Mutating a minibinder against a helix-turn-helix protein

The target is a helix-turn-helix protein from Pseudobacteriovorax antillogorgiicola.

Target sequence: MLEIRNQASICFWGTMNDISNQENLIRKNTIGQLIESHRRKNGITQKYLSESLGYASNQIVSNWERGLSQPPVDLLPKLATILKIDRNTLFDVIMDCQHGILELKKRRIKIALQ

Starting binder: SMERVRERIEELVEVLEIILRHADPQDEKARRIRRAAERLKREAREAGSEEELKVIYILLWQLLEELA

Folding the sequences together gives this model.
Amino acid sequence: MLEIRNQASICFWGTMNDISNQENLIRKNTIGQLIESHRRKNGITQKYLSESLGYASNQIVSNWERGLSQPPVDLLPKLATILKIDRNTLFDVIMDCQHGILELKKRRIKIALQ
Amino acid sequence: SMERVRERIEELVEVLEIILRHADPQDEKARRIRRAAERLKREAREAGSEEELKVIYILLWQLLEELA
């Protein structure tokens, strides 16, 4: 799809980017901060953590710490073990992040259904 | 507490069910997601631990993302 350059299209892209940025910021300030702080506290690199989880490069851990994605639920117990995070704390942070994002989605759904 | 997590599950399920109610009944993805959501709701009623409930919340949230 061609990116549209008119005023209406710019507003649309701006709105979509604002929502996506809000979600990324929530992930960064919750999941991302938790992972980065414990990784640094344990003195390990993003590369070392990625390899310990079975990945070939540090990109996935970098994405988690920047809020661009979140860890798969199946990896959460192993992530908690490696980073020495209390399991309840890690699950709470994931759920709190998702619930914060849910509040953003609820507003959009309400508007769309009116 | 388990109560807090159950309350969040209820809020998430409410949103998910609103979206599913407006989905095309012939949509295979929506039907699969509805069945998965009903299974997870049943598991939440039977859950014995807070951690189990949190995992169920995360899985339901992933179903919501599939619809969006």
């Amino acid at each position: 799809m061609l990116e549209i350059r008119n005023q209406a299209s710019i507003c649309f892209w701006g709105t979509m980017n604002d929502i996506s940025n809000q979600e990324n910021l929530i992930r960064k300030n919750t999941i991302g901060q938790l992972i980065e702080s414990h990784r640094r506290k344990n003195g390990i690199t993003q590369k070392y953590l990625s390899e310990s989880l079975g990945y070939a490069s540090n990109q996935i851990v970098s994405n988690w710490e920047r809020g661009l994605s979140q860890p798969p639920v199946d990896l959460l117990p192993k992530l908690a073990t490696i980073l020495k995070i209390d399991r309840n704390t890690l699950f709470d942070v994931i759920m709190d992040c998702q619930h914060g994002i849910l509040e953003l989605k609820k507003r959009r759904i309400k508007i769309a259904l009116q | 507490s388990m109560e807090r997590v159950r309350e969040r599950i209820e809020e998430l399920v409410e949103v998910l069910e609103i979206i599913l109610r407006h989905a095309d009944p012939q949509d295979e993805k929506a039907r699969r997601i509805r069945r998965a959501a009903e299974r997870l709701k049943r598991e939440a009623r039977e859950a014995g631990s807070e951690e189990e409930l949190k995992v169920i919340y995360i899985l339901l949230w992933q179903l919501l993302e599939e619809l969006a």

All structures and outcomes described here are computed predictions, and none has been checked by experiment.

1. V5D is computed to be neutral, so the starting binder remains the working design. In binder helix 1, Val5 rests against target Met95, and aspartate keeps that contact. Tolerance of a charge beside a hydrophobic side chain suggests that this position stays partly exposed to water.

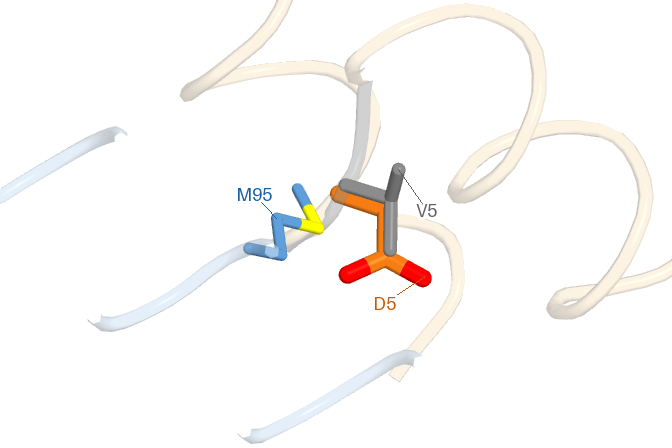
V5D beside target Met95, with the old side chain in gray, the new one in orange and the target residue in blue. Here and below, any dashes link polar atoms that lie close in one sampled model; the discussion ignores those that don't recur across predictions.

2. L12A+E51F+I58R is computed to be strongly unfavorable. Beforehand, the binder's Leu12 (helix 1) touches target Leu102, while its Glu51 (helix 3) pairs with target Arg87. Binder Ile58, also in helix 3, sits among target Val73, Phe91, Ile94 and Gln98. The mutant cannot be placed reliably. Forcing arginine into that largely hydrophobic patch is a plausible cause, although none of the mutations is isolated.

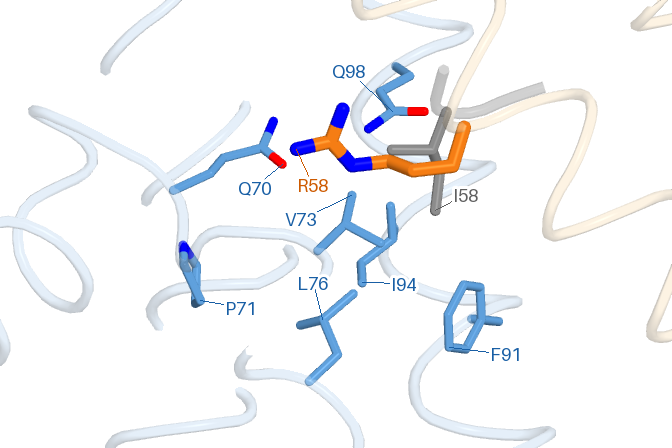
I58R among target Val73, Leu76, Phe91, Ile94 and Gln98.

3. For R8Q+E50P+E51Y, the computed effect is also strongly unfavorable. Arg8 in binder helix 1 forms a salt bridge with target Asp96 and lies along target Met95 and His99, whereas glutamine loses the bridge and only grazes those neighbors. In binder helix 3, Tyr51 keeps target Phe91 but loses the pairing with Arg87, and Pro50 makes no lasting contact. Lost charge pairs and proline's backbone constraints could both contribute.

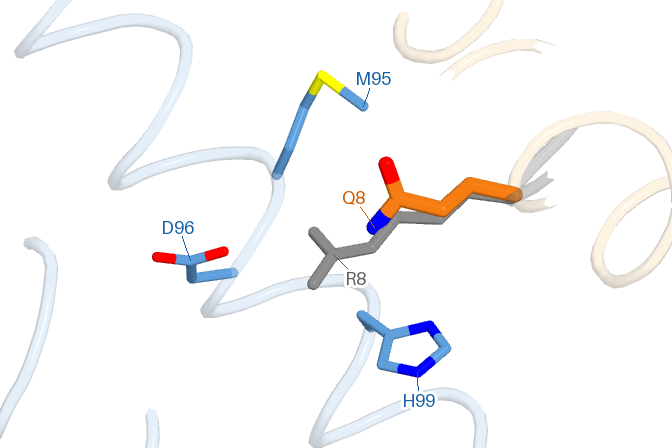
R8Q with target Met95, Asp96 and His99.

4. K54I alone is computed to be strongly unfavorable. Lys54 in binder helix 3 lays its hydrocarbon stem against target Phe91 and Met95, and its charged tip pairs with target Asp92. With isoleucine, no dependable binding arrangement emerges. Hydrophobicity alone is apparently insufficient here, since the shorter, branched side chain offers neither lysine's reach nor its charge.

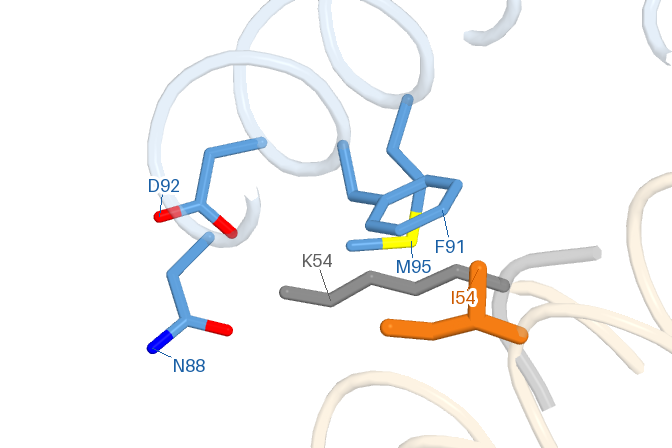
K54I near target Asn88, Phe91, Asp92 and Met95.

5. The design with R8S+A68Y is computed to be highly unfavorable. Tyr68, at the binder's C-terminal end, reaches target Lys105 and Ile109, where alanine had no steady contact. Binder Ser8, however, gives up arginine's interactions, and binder Glu11 and Tyr57 lose their hydrogen bonds to target His99. The losses around position 8 probably outweigh the new packing.

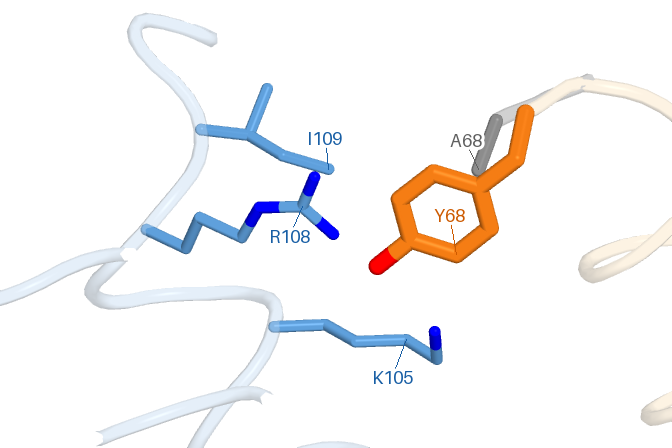
A68Y beside target Lys105, Arg108 and Ile109.

6. R8M+Y57F is computed to be strongly unfavorable. Methionine cannot replace the salt bridge from binder Arg8 to target Asp96. Tyr57 in binder helix 3 contacts target Met95 and hydrogen-bonds to His99, and phenylalanine lacks its hydroxyl. Both mutations preserve bulk while removing polar groups, which may be the problem, but the mutant's placement is too uncertain to tell.

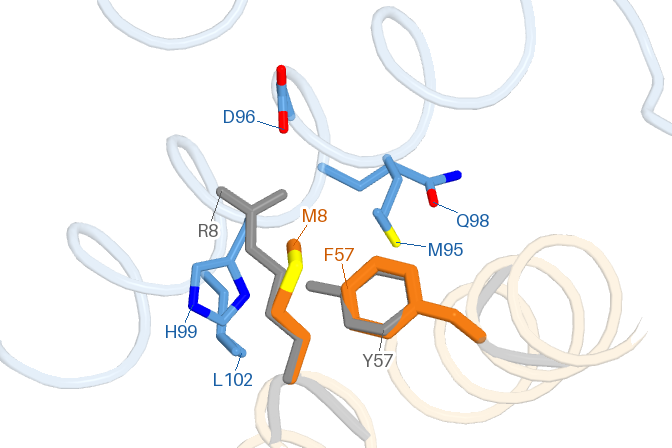
Y57F and R8M laid onto the earlier design's pose, with target Met95, Asp96, Gln98, His99 and Leu102.

7. With R8I+L64M, the computed result is again very unfavorable. Leu64 in binder helix 3 only brushes target Leu102 and Lys105 beforehand, and the mutant has no trustworthy position on the target. Every design replacing binder Arg8 has fared badly, which points to its pairing with target Asp96, though other mutations always accompany the replacement.

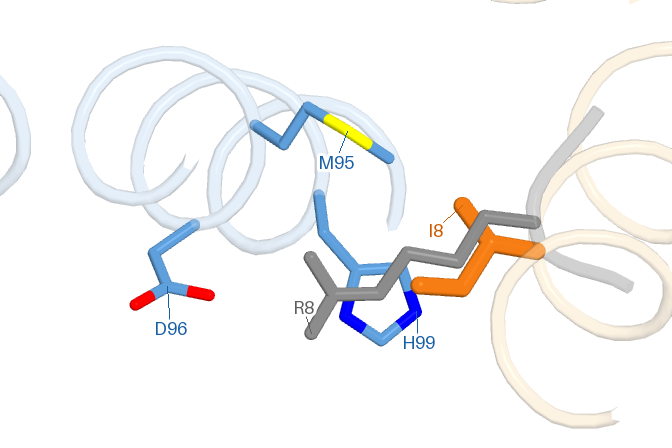
R8I facing target Met95, Asp96 and His99.

8. K54N+L59H is computed to be unfavorable. Binder Asn54 still touches target Phe91 but loses Met95 and the Asp92 salt bridge. Farther along binder helix 3, His59 drops leucine's contact with target Val73. The binder shifts, its Glu14 pairing with target Lys106 as its Glu51 leaves target Arg87 and Phe91. The new pair does not seem to make up for the loosened helix 3.

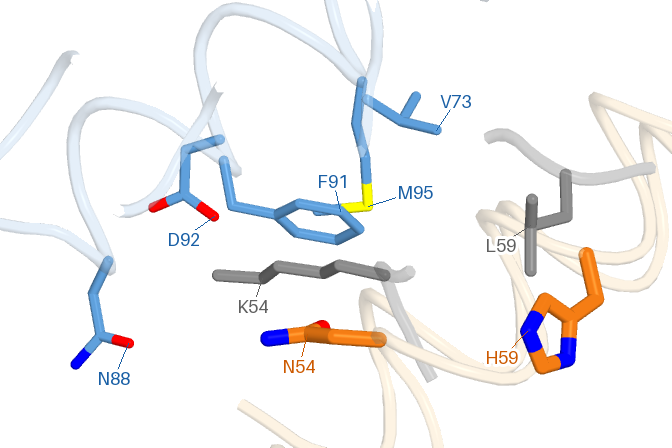
K54N and L59H with target Val73, Phe91, Asp92 and Met95.

9. The single mutation E50K is computed to be strongly unfavorable. Glu50 in binder helix 3 lies near the like-charged target Asp92, so a reversal might look helpful. Yet lysine finds no steady partner and the binder moves, breaking the bridges from its Arg8 to target Asp96 and its Glu51 to target Arg87 while gaining contacts elsewhere. The contacts do not explain why it moves.

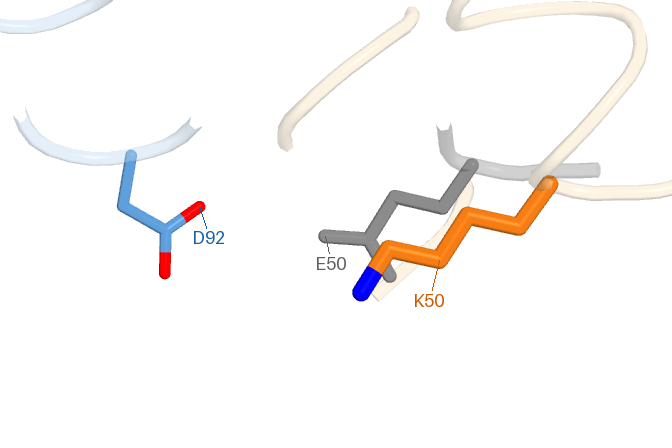
E50K near target Asp92.

10. L12V+A68V is computed to be favorable and becomes the working design. Binder Val12 retains leucine's contact with target Leu102, while the terminal Val68 adds packing against target Lys105 and Ile109. Binder Val55 also gains target Val73, although binder Glu65 comes near the like-charged target Glu23. Extending the hydrophobic contact with the salt bridges intact may explain the gain, but neither mutation is tested alone.

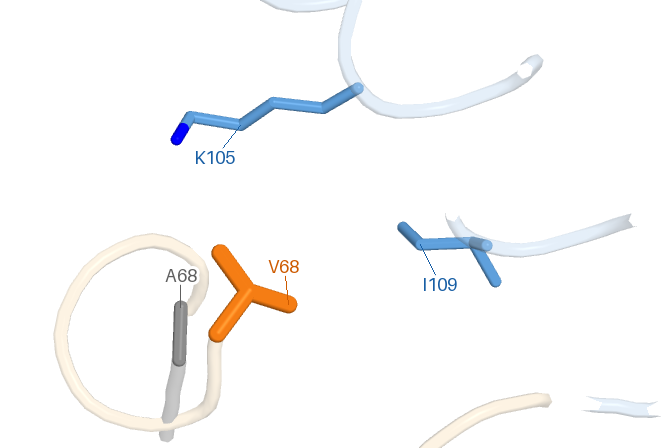
A68V beside target Lys105 and Ile109.

11. Adding I19V+I33V+Q62E is computed to be favorable, and all three are carried forward. Val19 in binder helix 1 meets target Ile109 just as isoleucine did. Binder position 33, in helix 2, has no steady target contact either way, and position 62, in helix 3, still only skims target Gln70 and Gln98. Binder Glu51 gains packing against target Arg87, but such modest changes leave the improvement largely unexplained.

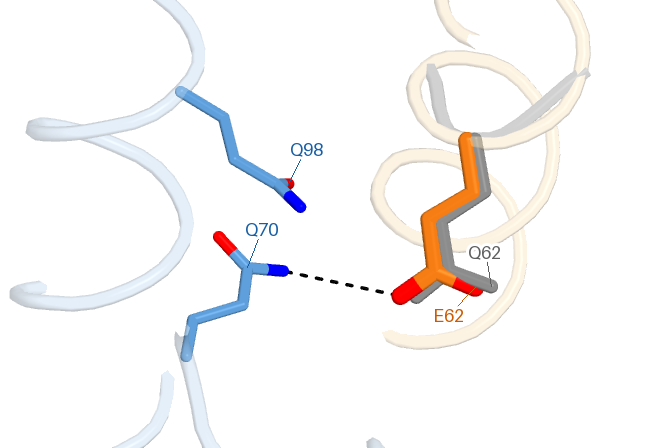
Q62E near target Gln70 and Gln98.

12. I58L is computed to be unfavorable against this working design. Binder Leu58 keeps target Val73, Phe91 and Ile94 but exchanges Gln98 for Met95. Nearby, binder Val55 loses target Val73 while binder Glu62 gains it. The patch seems sensitive to shape as well as hydrophobicity, since simply moving a branch point rearranges the neighboring contacts.

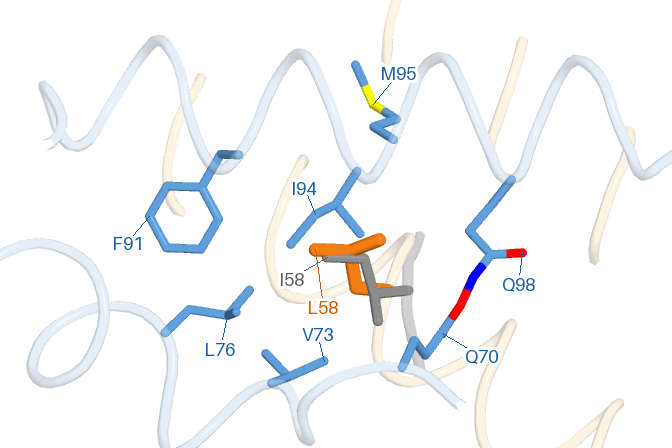
I58L among target Val73, Phe91, Ile94, Met95 and Gln98.

13. V12A+E51R+Y57L is computed to be highly unfavorable. No credible complex emerges, so only the old contacts offer clues. On the binder, Ala12 has less reach toward target Leu102, Arg51 would face the like charge of target Arg87, and Leu57 cannot supply tyrosine's hydrogen bond to target His99. Any of these could matter.

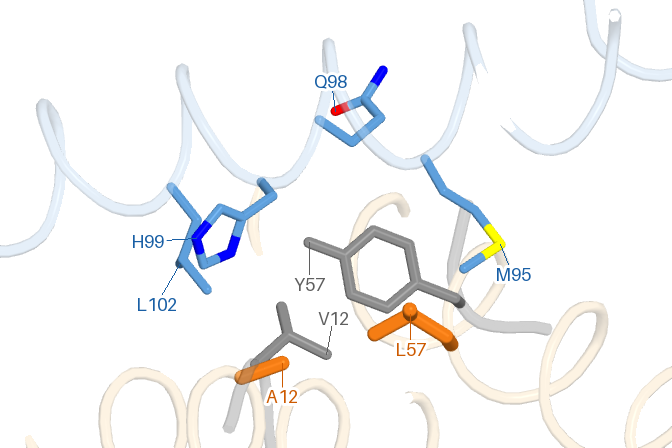
Y57L and V12A with target Met95, Gln98, His99 and Leu102.

14. The computed outcome of H22L+E51S+K54A is strongly unfavorable. His22 in binder helix 1 touches target Leu113 in the working design, while binder Glu51 and Lys54 flank target Phe91 and pair with Arg87 and Asp92. The mutant's position cannot be established. Losing Lys54 is a reasonable suspect given design 4, though the other mutations may add to the damage.

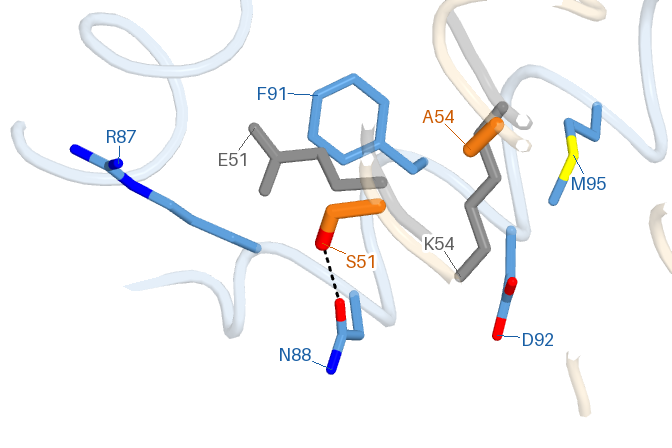
K54A and E51S near target Arg87, Phe91, Asp92 and Met95.

15. H22N+E51D+E62W is computed to be unfavorable. Binder Asn22 keeps target Leu113, and binder Trp62 settles against target Gln70. The binder's shorter Asp51 loses target Arg87 and Phe91, only grazing Asn88, and its Lys54 also comes off Phe91. Poorer coverage of that aromatic ring may be the cost, even though position 51 keeps its charge.

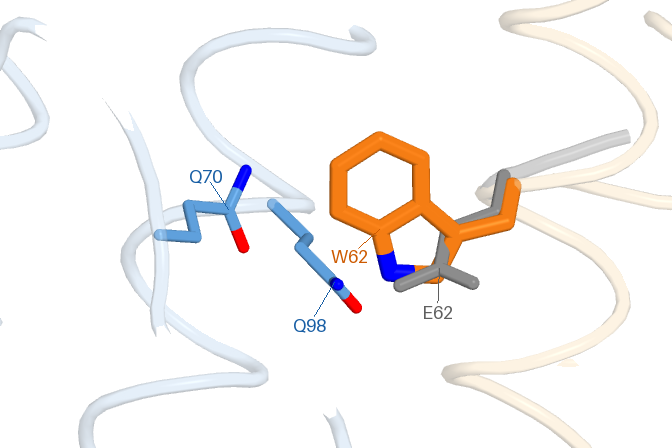
E62W beside target Gln70 and Gln98.

16. W61M is computed to be favorable and joins the working design. Trp61 in binder helix 3 contacts target Gln98, Ile101, Leu102 and Lys105, with a hydrogen bond to the Gln98 backbone. Methionine retains only the packing with Gln98 and Leu102. Meanwhile, binder Glu11 trades target His99 for Leu102 and a salt bridge with Lys106, and binder Leu64 closes onto target Lys105. A slimmer, flexible side chain may let its neighbors fit better.

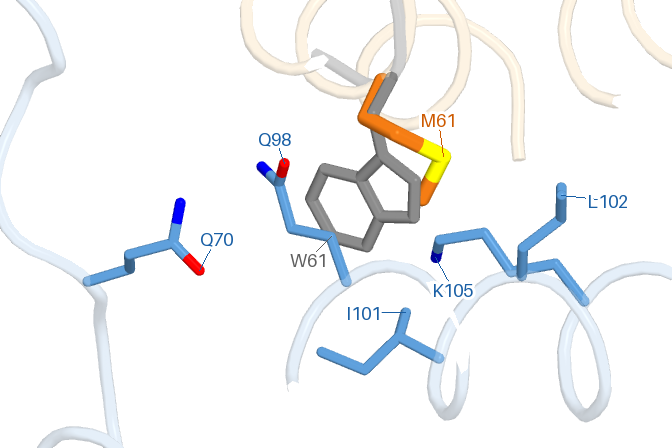
W61M with target Gln98, Ile101, Leu102 and Lys105.

17. E51Y is computed to be roughly neutral and is not retained. Binder Tyr51 loses the salt bridge to target Arg87 but stays against Phe91, while binder Glu62 gains a hydrogen bond to the target Val73 backbone. That salt bridge therefore looks replaceable here. This also suggests that the other mutations drive the result of design 3, although the background differs.

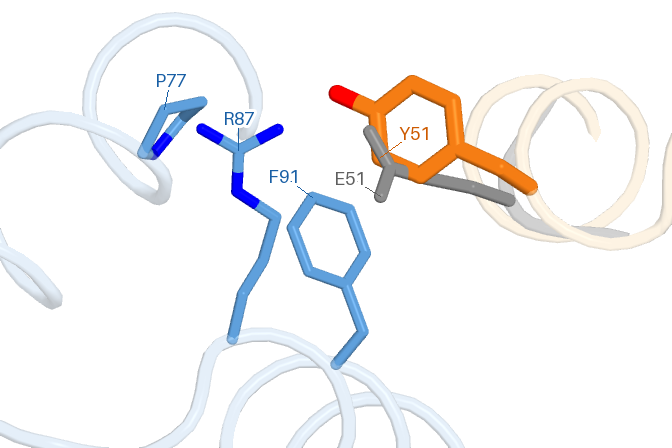
E51Y near target Pro77, Arg87 and Phe91.

The best design overall is design 16, which carries L12V+I19V+I33V+W61M+Q62E+A68V and is computed to be far more favorable than the start.

Final sequence: SMERVRERIEEVVEVLEIVLRHADPQDEKARRVRRAAERLKREAREAGSEEELKVIYILLMELLEELV

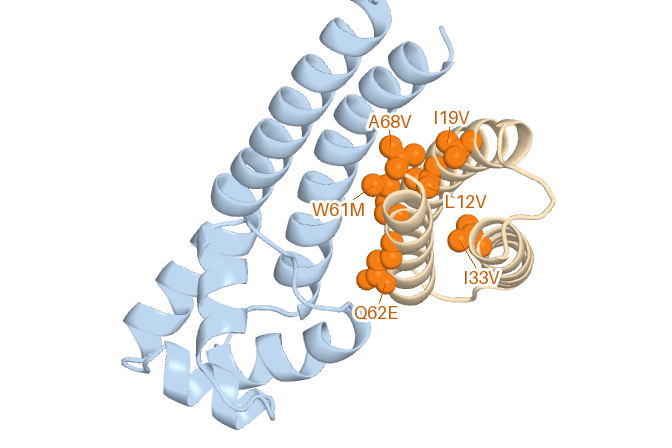
The final complex, with the target in pale blue, the binder in pale orange and side chains that differ from the start as orange spheres.

For this target, the predictions favor a binder whose helices 1 and 3 cover the hydrophobic stretch from target Val73 and Phe91 through Met95 and Leu102 to Ile109. They favor long, positive side chains at binder positions 8 and 54, where arginine and lysine cover nonpolar surface while pairing with target Asp96 and Asp92. Isoleucine is preferred at binder position 58, and Tyr57 appears worth keeping beside target His99, though it is never changed alone. At binder position 51, glutamate and tyrosine both serve, probably because both reach target Phe91.

The predictions also favor methionine over tryptophan at binder position 61. Valines at binder positions 12, 19 and 68 suit target Leu102 and Ile109, with the caveat that they arrive in combined mutations. The changes to avoid, by these predictions, are removing the positive charge at binder position 8 or 54, reshaping or charging position 58, and turning Glu50 into lysine merely because a target acid lies nearby.